Q: The target is a DUF3221 domain-containing protein from Alkalibacillus: MKKVIVFMIITVPLSGCGQSNQNVEDVQKVHEGTIVDKRERHDGTLQFLLVSNVEEEEIQDKSEEELISLAQDEDGAYYSVNDEKFDELSIGQKVEVIWNGNQEESNPPQRMADMIETISNP

The starting antibody Fv is: VH: EVQLQQPGPVLVKPGASVRMSCKASGYTFTSGVMNWVKQSHGKSLEWIGIIRPSRGTTKYNQKFKGKATLTVDTSSSTAYMELNSLTSEDSAVYYCTRTEYSYPGFTDSMYWGQGTSVTVSS VL: DVVLTQTPLSLPVNIGDQASISCKSTKSSEDDDGDNYLDWYLQKPGQSPQLLIYLASKRYSGVPDRFSGSGSGTDFTLKISRVEAEDLGVYYCFQYSETSTFGSGTKLEIK

How does it sit on the target?

A: Every structure and outcome here is computed, with binding judged by a model's score for the interface rather than measured. H: and L: mark the antibody's heavy and light chains, each numbered sequentially; target residues have no prefix.

In CDR-H2, H:R52 forms salt bridges with E40 and D83, and H:R55 with D87. H:S54 and the H:G32 backbone hydrogen-bond to D83. CDR-H3 rests H:F106 against M112. On the light chain, L:D33 pairs with R39 and L:K58 with E104, while L:Y37 and L:Y96 cover R41 through D43.

Q: What does H:R52M do?

A: It is expected to reduce affinity sharply. The arginine bridges two acids, hydrogen-bonds to the G44 backbone and leans on L46. Methionine offers length without charge, which probably explains why the model finds no reliable placement.

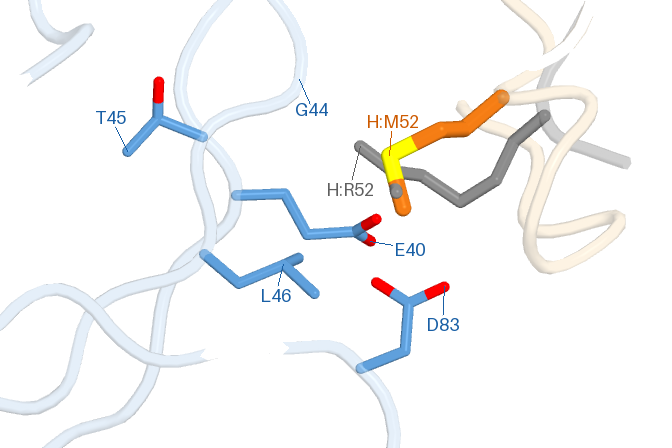
H:R52M near E40 and D83, with the old side chain gray, the new one orange and target residues blue. Here and below, any dashes link polar atoms that lie close in one sampled model; the text counts only contacts that most of the models share.

Q: And H:R55Q/H:S102E/H:Y103H?

A: This mutant greatly underperforms in silico, with no dependable pose. Glutamine cannot keep the D87 salt bridge, and glutamate adds negative charge near an acidic surface. H:S102 and H:Y103 only graze the target beforehand, but no single mutation can be blamed.

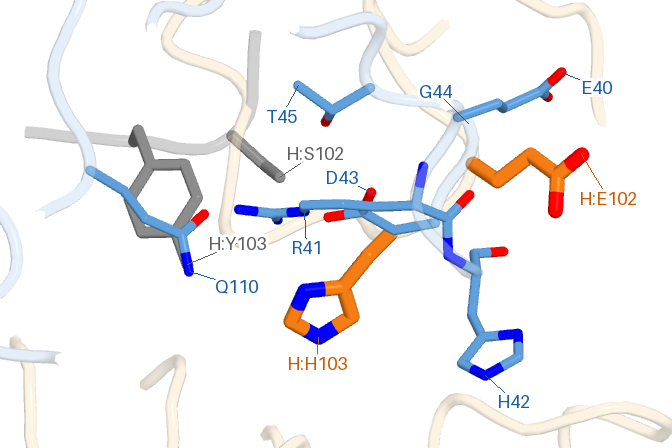
H:S102E/H:Y103H overlaid on the earlier pose, near D43, T45 and Q110.

Q: What about H:Y101E?

A: It is far inferior by the score, and its placement is uncertain. The tyrosine only brushes S80, so lost contacts explain little; an added acid may be repelled by the target's own.

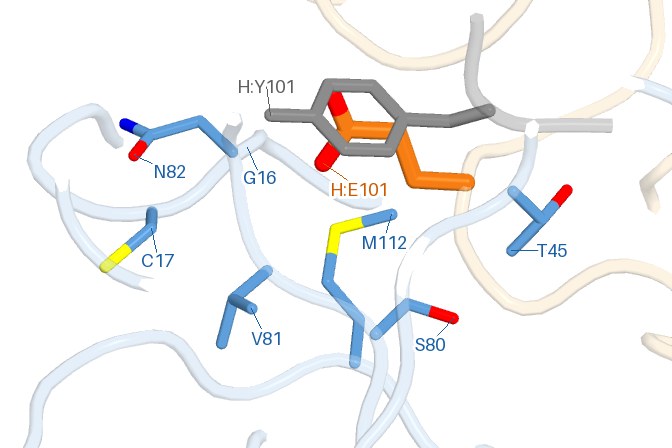
H:Y101E beside S80, V81 and N82.

Q: How does H:R52Y/H:Y103W fare?

A: It is much less likely to bind, by the model, which cannot place it convincingly. Tryptophan enlarges a lightly engaged residue, while tyrosine gives up the salt bridges to E40 and D83. Given H:R52M, that loss is the likelier cause.

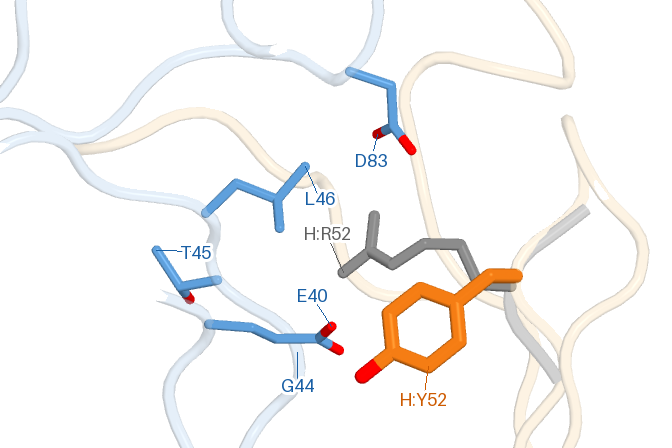
H:R52Y overlaid on the earlier pose, near E40, L46 and D83.

Q: What happens with H:Y103F/L:D33T?

A: The pair outperforms the start in silico and becomes the best design so far. Where tyrosine skims S80 and Q110, H:F103 settles against E104 and Q110. L:T33 trades the R39 salt bridge and Q110 hydrogen bond for glancing contacts. Dropping the ring's hydroxyl may allow closer packing, though neither mutation is isolated.

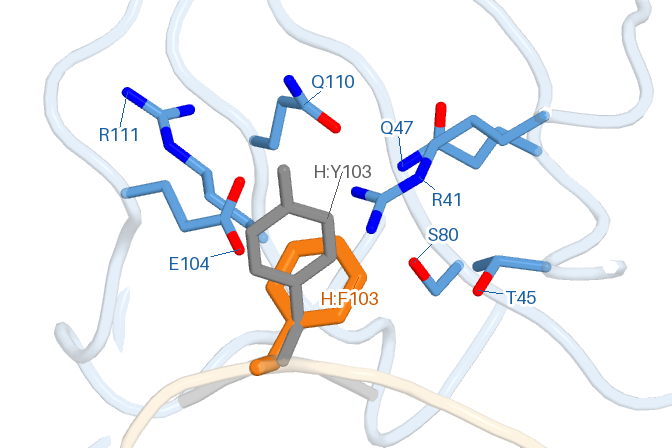
H:Y103F among S80, E104 and Q110.

Q: From there, what about H:R55D/L:T33D?

A: That is computed to be strongly unfavorable, with no trustworthy pose. L:D33 merely restores a starting residue, so suspicion falls on H:D55, which replaces the positive partner of D87 with a like charge.

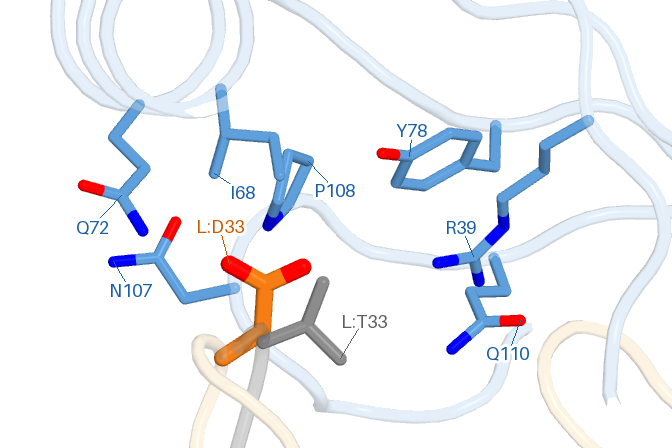
L:T33D overlaid on the earlier pose, near R39 and Q110.

Q: And H:Y101E/H:G105A?

A: It underperforms badly in silico. In the best design so far, H:Y101 lies against S80, V81 and M112 and hydrogen-bonds to the V81 and N82 backbones. Glutamate instead meets N82 and sits near D83, probably repelling it. H:A105 just grazes E104, the pose moves, and H:P104 loses its packing on E104.

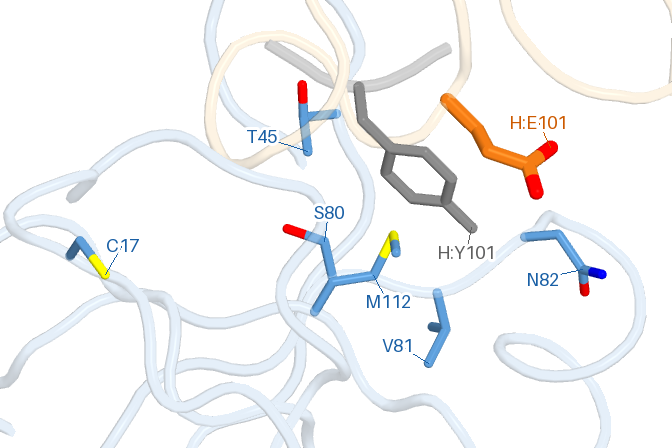
H:Y101E near S80, N82 and M112.

Q: What does H:S102N/L:T33Y give?

A: It is about level by the score and is not kept. H:N102 hydrogen-bonds to R41, T45 and D43, L:Y33 rests on R39 and R41, and H:F103 reaches M112. Both replaced residues make only faint contact, so the contacts do not explain the lack of gain.

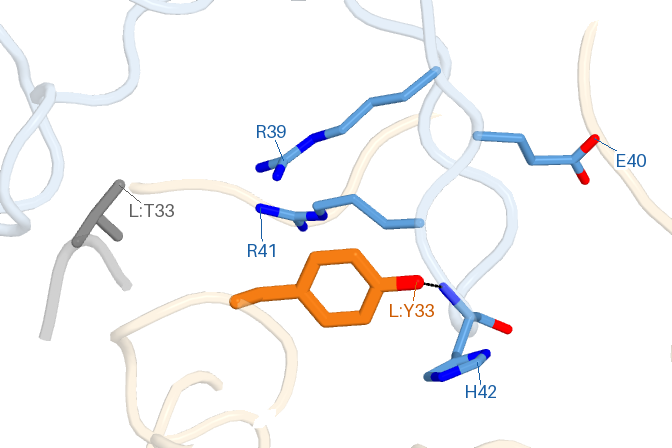
L:T33Y near R39 and R41, with the old binder overlaid on the new pose.

Q: How about H:S31H/H:G32V/H:Y101D?

A: A large reduction in affinity is expected, and no clear pose emerges. H:S31 has little contact to lose, but valine may disturb the H:G32 backbone bond to D83. Aspartate also replaces a well-packed ring with an acid, echoing H:Y101E.

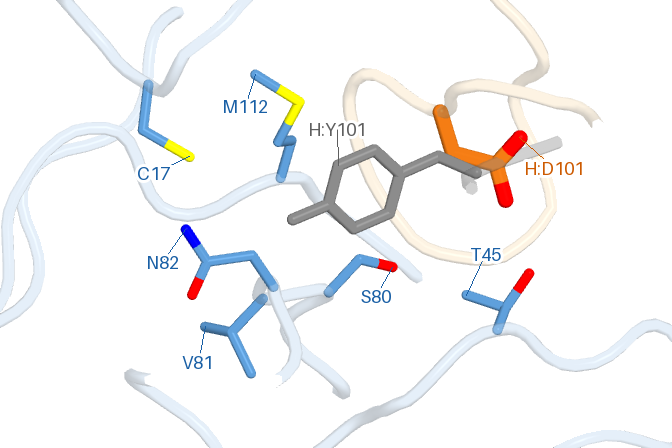
H:Y101D overlaid on the earlier pose, near S80, V81 and M112.

Q: And H:S54I alone?

A: It is inferior by the score. Isoleucine still touches D83 but cannot supply serine's hydrogen bond, and H:Y101 loses its V81 packing and N82 bond. A small hydroxyl seems to suit this carboxylate better than a branched hydrocarbon.

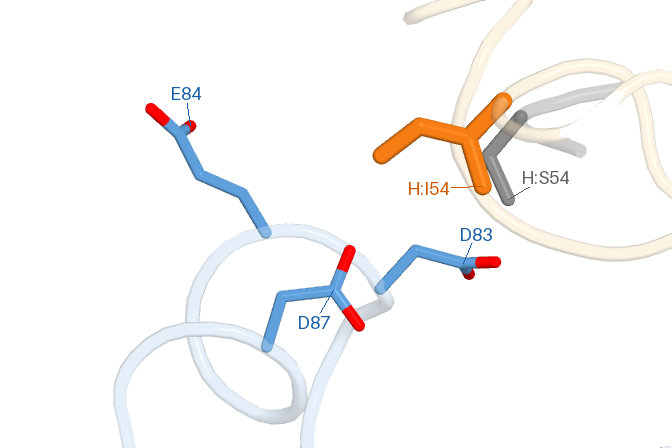
H:S54I beside D83, E84 and D87.

Q: What comes of H:S102T/L:Y37A/L:Y96R?

A: The mutant is less likely to bind, by the model. L:R96 gains a salt bridge to D43 but leaves H42, L:A37 gives up the packing on R41 and H42, and H:T102 only brushes M112. The binder shifts, pairing L:D31 with R41 but drawing H:Y101 from S80 and V81 toward D43. The new charge pairs apparently do not repay the lost aromatic packing.

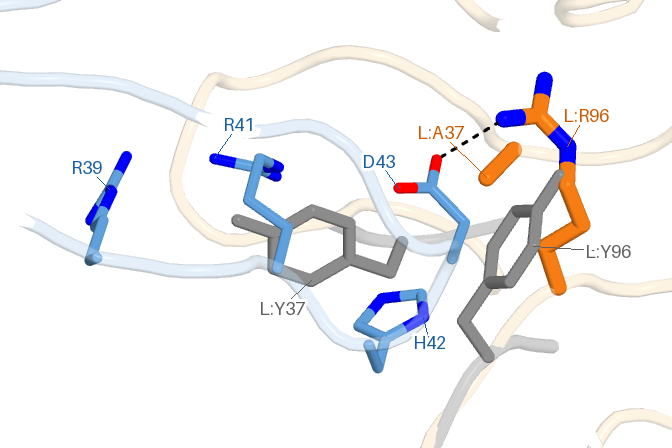
L:Y37A/L:Y96R around R41, H42 and D43.

Q: What does H:S31R do?

A: It is expected to enhance affinity and is carried forward. Serine scarcely reaches N82 and D83, whereas arginine lies along N82 and E84 and forms a salt bridge with E84. Its length and charge plausibly recruit another of the target's acids. The H:S102 backbone also gains hydrogen bonds to R41 and T45.

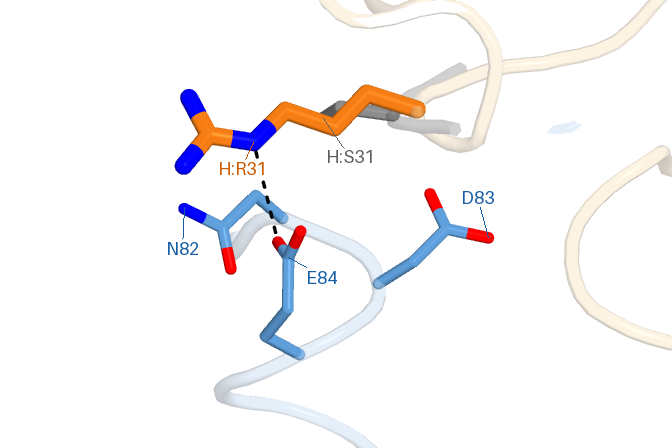
H:S31R beside N82, D83 and E84.

Q: And H:S102P?

A: This mutation is computed to be unfavorable. Serine's hydrogen bonds to R41, T45 and D43 vanish, and H:Y101 lets go of V81. Proline lacks both a hydroxyl and a backbone NH, and its ring may also constrain the loop awkwardly.

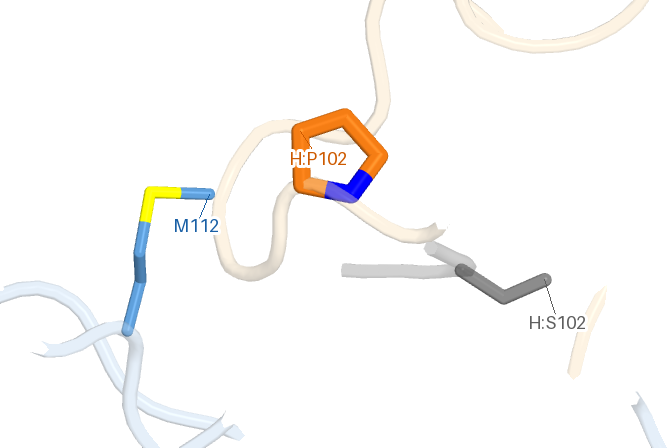
H:S102P near M112, with the old binder overlaid on the new pose.

Q: How does H:S54G/L:D32E/L:Y96F compare?

A: It underperforms in silico. Glycine loses the D83 hydrogen bond, as isoleucine does, suggesting a shared cause. L:E32 stays on I68 and pairs with R39 but lies near the like-charged E64, while L:F96 retains the contacts with H42 and D43. Their separate effects are unresolved.

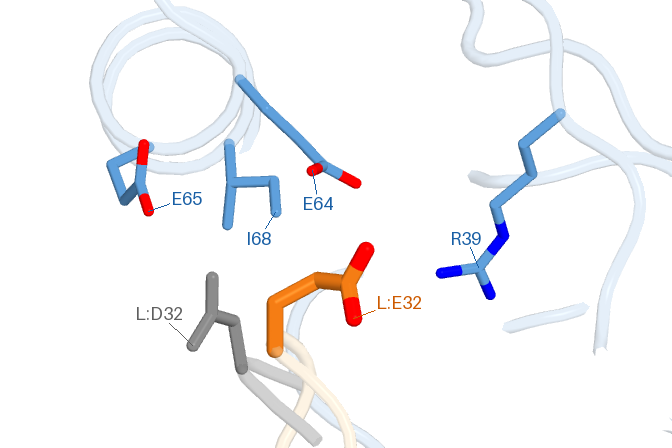
L:D32E among R39, E64 and I68.

Q: What about L:Y37W/L:K58R?

A: Binding is less likely, by the model, despite added contacts. Tryptophan extends from R41 onto H42 and D43, and arginine turns what is now a faint touch on E104 into a salt bridge. However, H:Y101 loses its bonds to the V81 and N82 backbones, so light-chain gains may come at the heavy chain's expense.

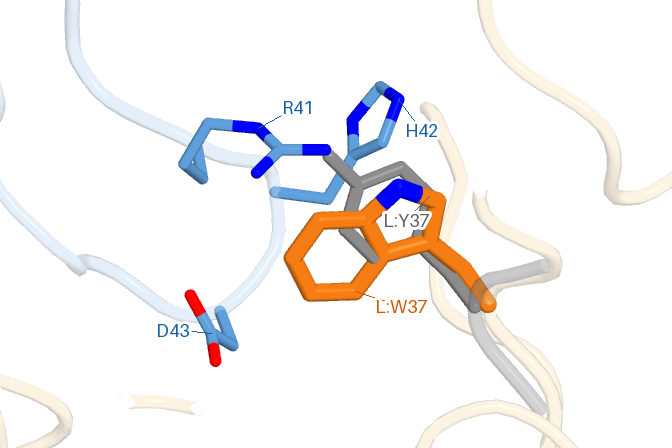
L:Y37W near R41, H42 and D43, with the old binder overlaid on the new pose.

Q: And H:Y101R/H:S102L/H:F103Y?

A: It is superior by the score and becomes the best design so far. The pose shifts and the loop's residues exchange roles. H:L102 gives up serine's hydrogen bonds and takes over S80, V81 and M112 from H:Y101, while H:R101 lies against D43. H:Y103 leaves the patch around Q110 to rest on T45, hydrogen-bonding to D43 and, through its backbone, S80. H:P104 gains N102 and Q103, and H:F106 leaves M112. Leucine plausibly suits the nonpolar patch and arginine the acid, but the credit belongs to the combination.

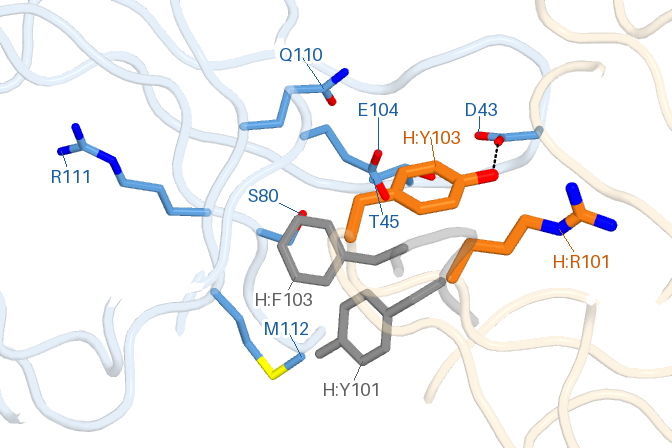
H:Y101R/H:F103Y near D43, T45, S80 and M112.

Q: What does H:R31S do in that setting?

A: The reversion is expected to reduce affinity, so arginine stays. Serine loses the E84 salt bridge and the packing on N82 and E84. H:R101 gains a salt bridge to D43, while L:D35 comes near the like-charged E104. Arginine at H:31 thus appears useful with either CDR-H3 arrangement.

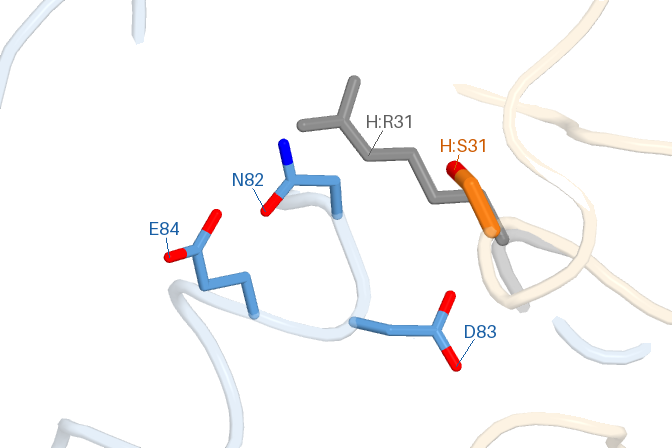
H:R31S beside N82, D83 and E84.

Q: Which design is best overall?

A: The one carrying H:S31R/H:Y101R/H:S102L/L:D33T, with H:103 back to its original tyrosine. It far outperforms the start in silico, and its interface is predicted with confidence: VH: EVQLQQPGPVLVKPGASVRMSCKASGYTFTRGVMNWVKQSHGKSLEWIGIIRPSRGTTKYNQKFKGKATLTVDTSSSTAYMELNSLTSEDSAVYYCTRTERLYPGFTDSMYWGQGTSVTVSS VL: DVVLTQTPLSLPVNIGDQASISCKSTKSSEDDTGDNYLDWYLQKPGQSPQLLIYLASKRYSGVPDRFSGSGSGTDFTLKISRVEAEDLGVYYCFQYSETSTFGSGTKLEIK

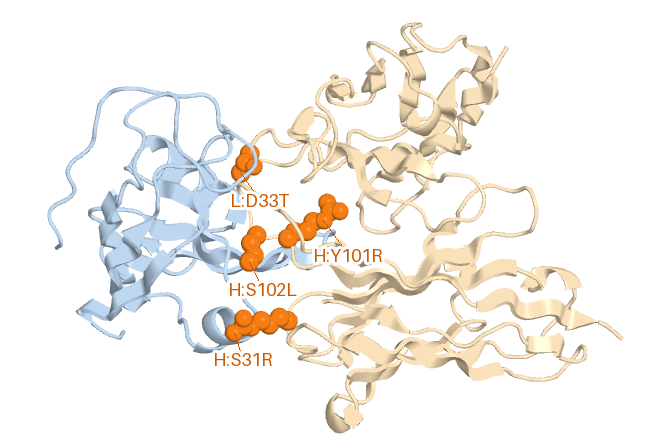
The final complex, with the target pale blue, the binder pale orange and side chains that differ from the start as orange spheres.

Q: What does this target want from a binder?

A: The predictions favor positive side chains facing its acids: H:R52 at E40 and D83, H:R31 at E84 and probably H:R55 at D87. Around D83, they also favor hydrogen bonds from the small H:S54 and the H:G32 backbone.

In CDR-H3, they favor a hydrophobic side chain over S80, V81 and M112, best supplied by H:L102 with H:R101 and H:Y103 engaging D43. The preferred light chain keeps L:Y37 and L:Y96 over R41 through D43, L:K58 at E104, and L:T33 against Y78, N107 and P108, though these positions change only in combinations.

They disfavor acids at H:101, removal of the CDR-H2 arginines, loss of the H:S54 hydroxyl and proline at H:102. Extra contacts alone do not ensure better predicted binding, especially when existing hydrogen bonds are lost elsewhere.